A binder for this site on pancreas/duodenum homeobox protein 1 faces a mixed chemical problem. Short helices and loops display oily phenylalanine, leucine and valine side chains among charged groups and exposed backbone. Covering oily surface is generally favorable, but a polar group that loses its water needs a new partner.

The target sequence is: MTNADQIFTPASLDEIFPPSITDAFFEALFGDAEDGAYDIRLRFEGHSQEELRFAFHLLQRPGMCLACNLTYGLPQVFTRHPLLGVGKLAQSLPERINASMASWALGSTREISRSLHVIPFTIKVA

The starting design, a helical minibinder of 66 residues, is: PTLADFEAAIDRVGEIGEKANSREAYRRLAGRARDILKVAKKRFPNDPRKIEMVKRMIMAAHARMN

Every structure here is a model, and every verdict on binding is a prediction drawn from it, not a measurement. Each variant is made from, and compared with, the best design so far, called the template.

Arg34Trp replaces an arginine in the binder's second helix that rests against the target's Phe30. The calculation has no real preference between the two, so the template stays. Tryptophan keeps that contact and adds the target's Gly31, suggesting that extra coverage alone buys little here.

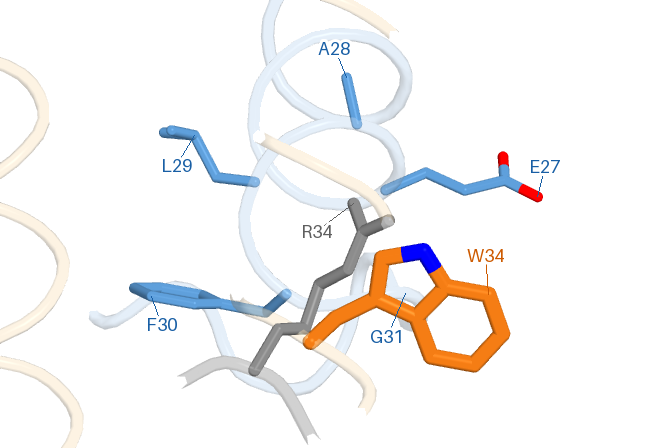
Arg34Trp beside target Phe30 and Gly31, with the old side chain gray, the new one orange and target residues blue. Each close-up shows one of several predicted models, with close polar atoms joined by dashes; a bond that most other predictions lack is treated as absent in the text.

In the third helix, Glu52His changes a residue that hydrogen-bonds to the target's Asn69. Predicted binding is about the same, and glutamate is retained. Histidine lies against the target's Cys68 instead, while binder Ile58 gains contact with target Leu29. The gains may simply offset the lost bond.

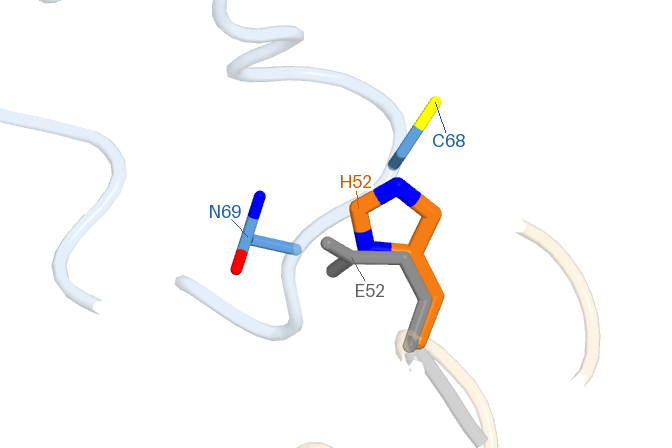
Glu52His with target Cys68 and Asn69.

Ile58Tyr puts an aromatic ring where the third helix meets the target's Phe30. This variant is disfavored by the calculation. It has no reliably modeled binding position, so the reason is uncertain, but tyrosine may be too large for the space isoleucine fills.

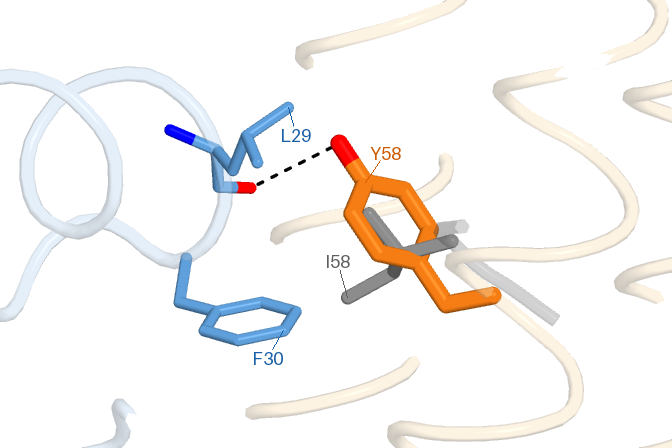
Ile58Tyr near target Leu29 and Phe30.

Arg34Leu swaps the arginine lying on target Phe30 for a compact, uncharged side chain. The result is expected to be a stronger binder and becomes the template. Leucine still touches Phe30, while binder His62 loses contact with target Val77. The contacts do not explain the gain, though leucine may be cheaper to bury than an unpaired charge.

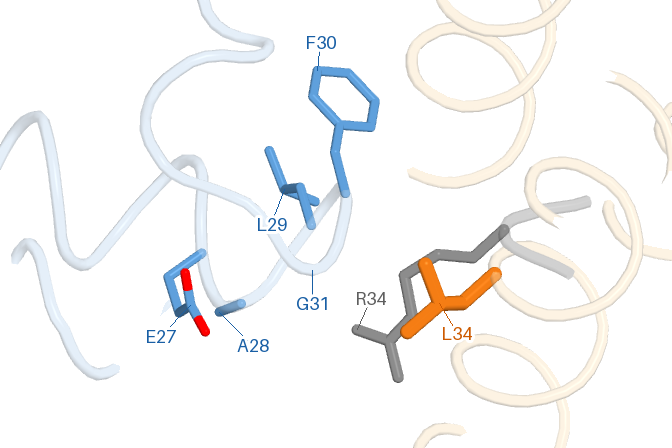
Arg34Leu alongside target residues Glu27 through Gly31.

Arg56Glu reverses the charge of a third-helix residue that touches the target's Cys68 and hydrogen-bonds to its backbone. A weaker binder is expected, and arginine stays. The variant's placement is uncertain, but glutamate cannot donate a hydrogen bond to a backbone carbonyl as arginine can, which may account for the loss.

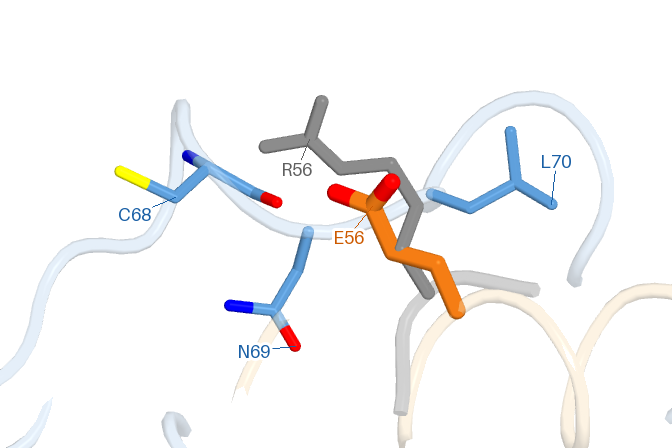
Arg56Glu with target Cys68, Asn69 and Leu70.

Ala30Glu lengthens a second-helix residue that has no consistent contact with the target. The calculation favors it, and it joins Leu34 in the template. Glutamate reaches the target's Ala28 and hydrogen-bonds to its His81, probably adding a polar anchor where alanine falls short.

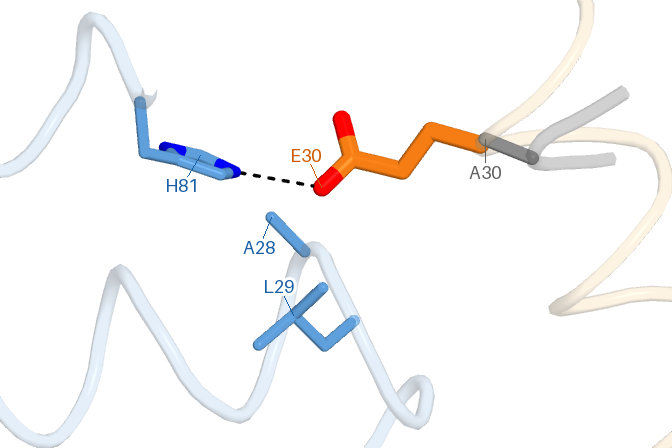
Ala30Glu with target Ala28, Leu29 and His81.

In the binder's terminal loop, Met65Gln alters a residue whose backbone hydrogen-bonds to target Arg80. The variant is expected to be a much weaker binder, and no dependable complex emerges. Glutamine has the same backbone, so that bond offers no clear explanation.

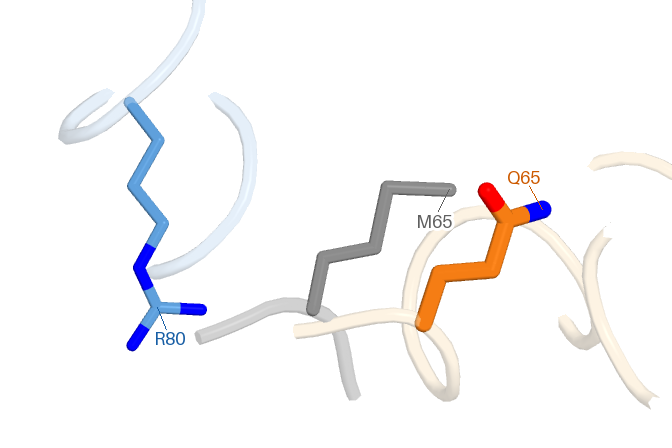
Met65Gln near target Arg80.

Lys41Val removes the second-helix lysine that forms a salt bridge with the target's Asp35. The calculation strongly disfavors this change and cannot place the binder with confidence. Short, neutral valine probably leaves the aspartate short of a partner, and its branched shape also suits helices less well.

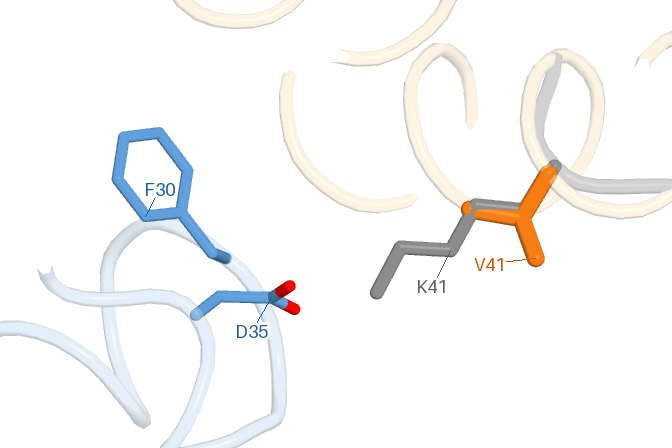
Lys41Val laid onto the earlier design's pose, with target Phe30 and Asp35.

One helical turn away, Leu37Trp enlarges another side chain that sits against target Phe30. Much weaker binding is predicted. Tryptophan touches Phe30 and Asp35 on the target and hydrogen-bonds to the Phe30 backbone. However, binder Lys55 loses its contact and salt bridge with Asp35, and binder Leu34 loses target Gly31. The big ring seems to make its contacts at its neighbors' expense.

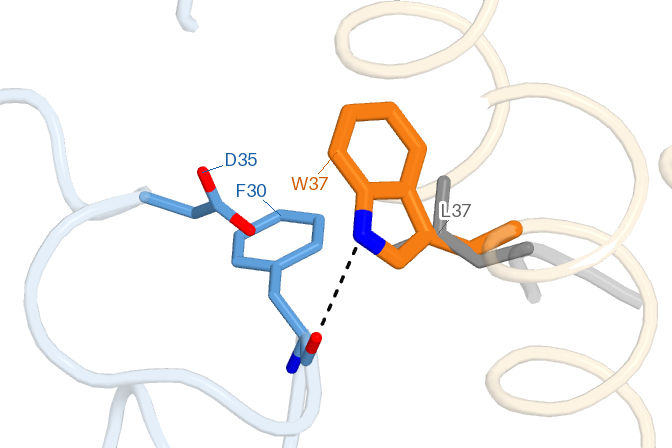
Leu37Trp with target Phe30 and Asp35.

His62Trp changes a third-helix residue that touches target Leu29 and hydrogen-bonds through its own backbone to target Arg80. It is heavily disfavored by the calculation. Both contacts survive, but binder Glu30 loses its bond to target His81, and binder Leu34 parts from target Gly31. The larger ring may shift how the second helix sits on the target.

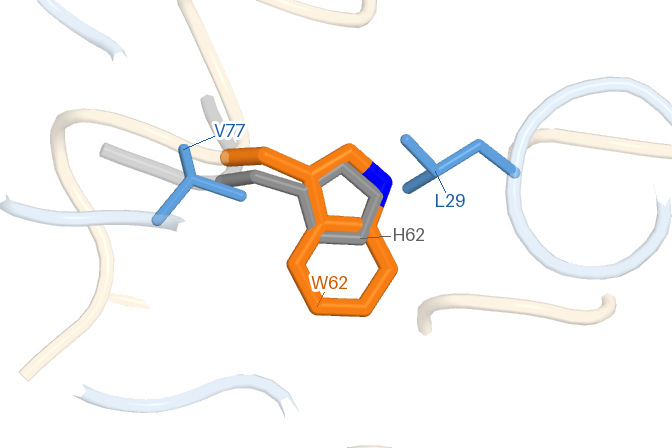
His62Trp beside target Leu29 and Val77.

Asn66Met replaces the polar residue at the binder's tip, which only grazes target Arg80. This variant is expected to be a far weaker binder, and its position on the target is unresolved. So slight a contact does not explain so large a drop.

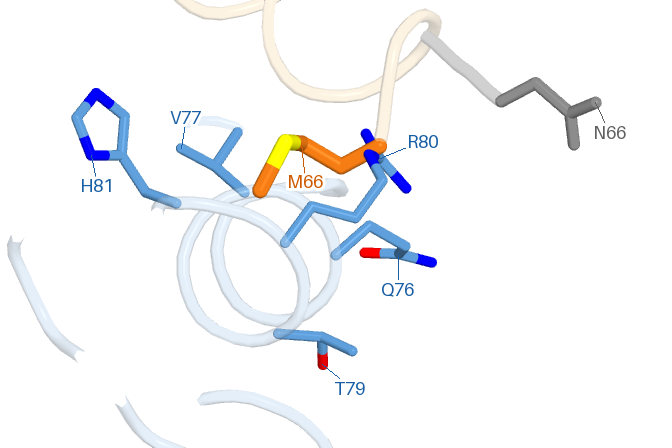
Asn66Met laid onto the earlier design's pose, near target Gln76, Val77 and Arg80.

Glu30Met exchanges the glutamate that touches target Ala28 and bonds to target His81 for a nonpolar side chain of similar length. The calculation disfavors the exchange. Methionine keeps the Ala28 contact but lacks the hydrogen bond, which suggests that the carboxylate matters as well as the reach.

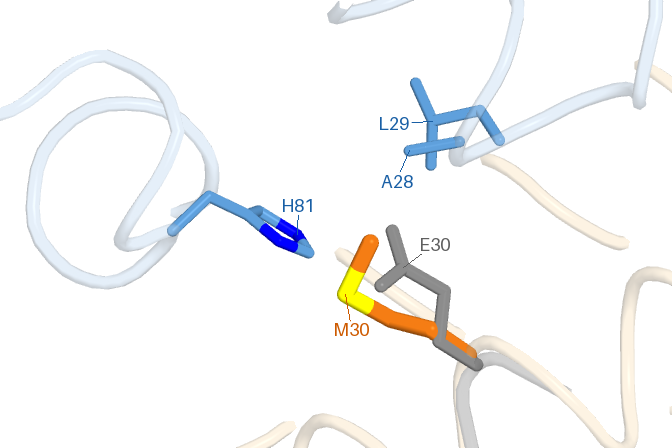
Glu30Met with target Ala28, Leu29 and His81.

Ala63Asp introduces a charge where the third helix lies against the target's Gly73. Binding is predicted to be much weaker, and the model finds no convincing arrangement. An alanine facing a glycine allows a very close approach, probably leaving aspartate neither room nor water.

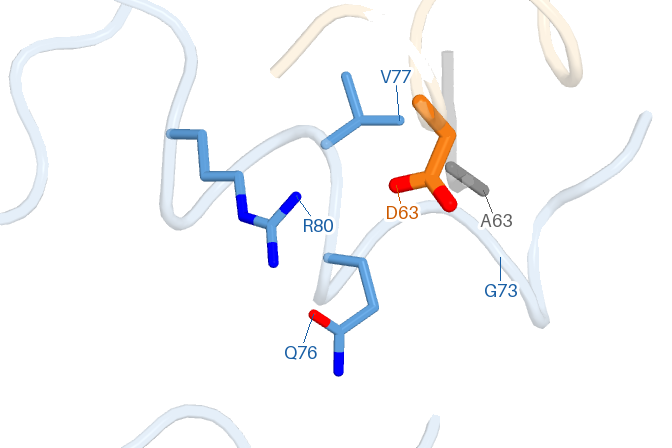
Ala63Asp with target Gly73, Gln76, Val77 and Arg80.

Ile58Pro substitutes proline for the isoleucine next to target Phe30. The calculation strongly disfavors it and gives no trustworthy complex. Proline lacks the backbone NH that a helix relies on, so it may distort the third helix as well as alter the fit against Phe30.

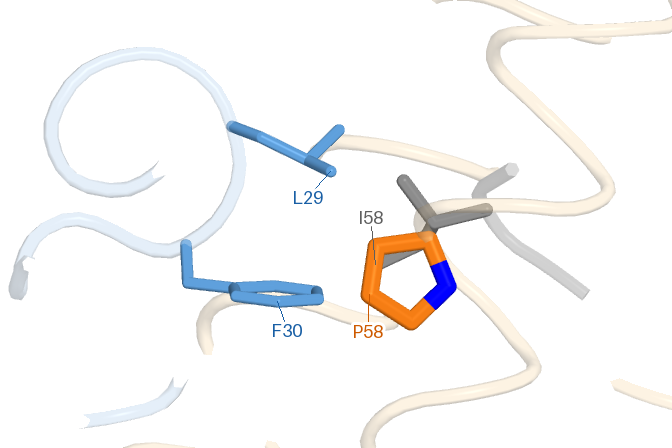
Ile58Pro near target Leu29 and Phe30.

Glu30Asp keeps the charge but takes one carbon out of the side chain that reaches target Ala28 and His81. The variant is expected to be a weaker binder, so glutamate remains. Aspartate makes no lasting contact with the target. Binder Leu34 also loses target Gly31, and binder His62 loses its backbone bond to target Arg80. Taken with alanine and methionine, this suggests that the position needs both length and a hydrogen-bonding tip.

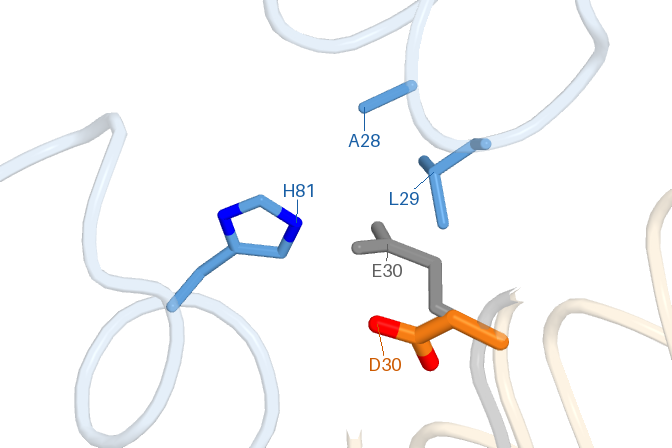
Glu30Asp with target Ala28, Leu29 and His81.

Leu34Arg restores the original arginine in place of a leucine that now touches target Phe30 and Gly31. It is strongly favored by the calculation and becomes the template. Arginine lies along the target from Ala28 through Gly31 and hydrogen-bonds to the Ala28 backbone. With alanine at binder position 30 the calculation prefers leucine here, so the reversal traces to Glu30. Sitting one turn away, that glutamate may balance the arginine's charge and steer it toward the target.

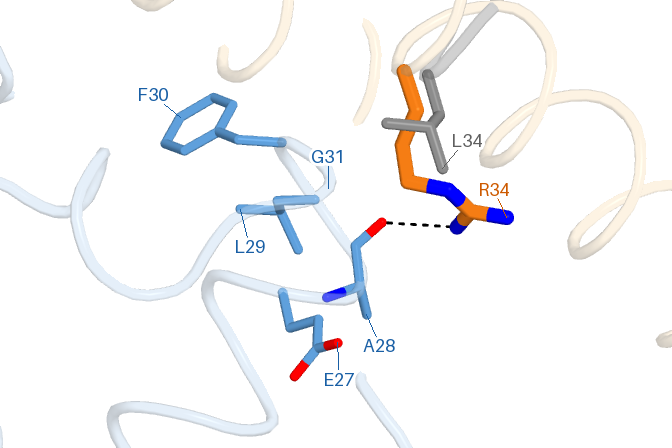
Leu34Arg alongside target residues Glu27 through Gly31.

The best design overall differs from the start only by Ala30Glu, yet is expected to be a much stronger binder, with a confidently modeled interface. Its sequence is: PTLADFEAAIDRVGEIGEKANSREAYRRLEGRARDILKVAKKRFPNDPRKIEMVKRMIMAAHARMN

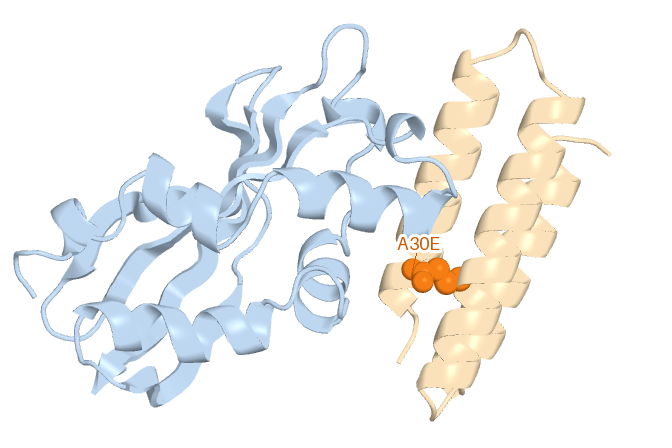
The final complex, with the target pale blue, the binder pale orange and the Ala30Glu side chain as orange spheres.

The predictions favor a binder that surrounds the target's Leu29 and Phe30 with moderately sized side chains. Binder Leu37 and Ile58 meet Phe30, Met59 spans both residues and target Leu74, and His62 covers target Leu29 and Val77. The small Ala63 lets the third helix approach target Gly73.

Around that center, they favor polar side chains long enough to reach a partner. Binder Lys41 and Lys55 pair with target Asp35, and binder Arg56 bonds to the backbone of target Cys68. Binder Glu30 reaches target His81, and in its company arginine is preferred over leucine at position 34, bonding to the backbone of target Ala28. Binder position 52 is more forgiving, accepting glutamate or histidine.

The predictions argue against bulkier rings at binder positions 37, 58 and 62, proline at 58, an acid at 56 or 63, and valine in place of Lys41. They also disfavor a shorter or nonpolar side chain at 30, and suggest leaving the binder's Met65 and Asn66 alone, although the contacts do not show why.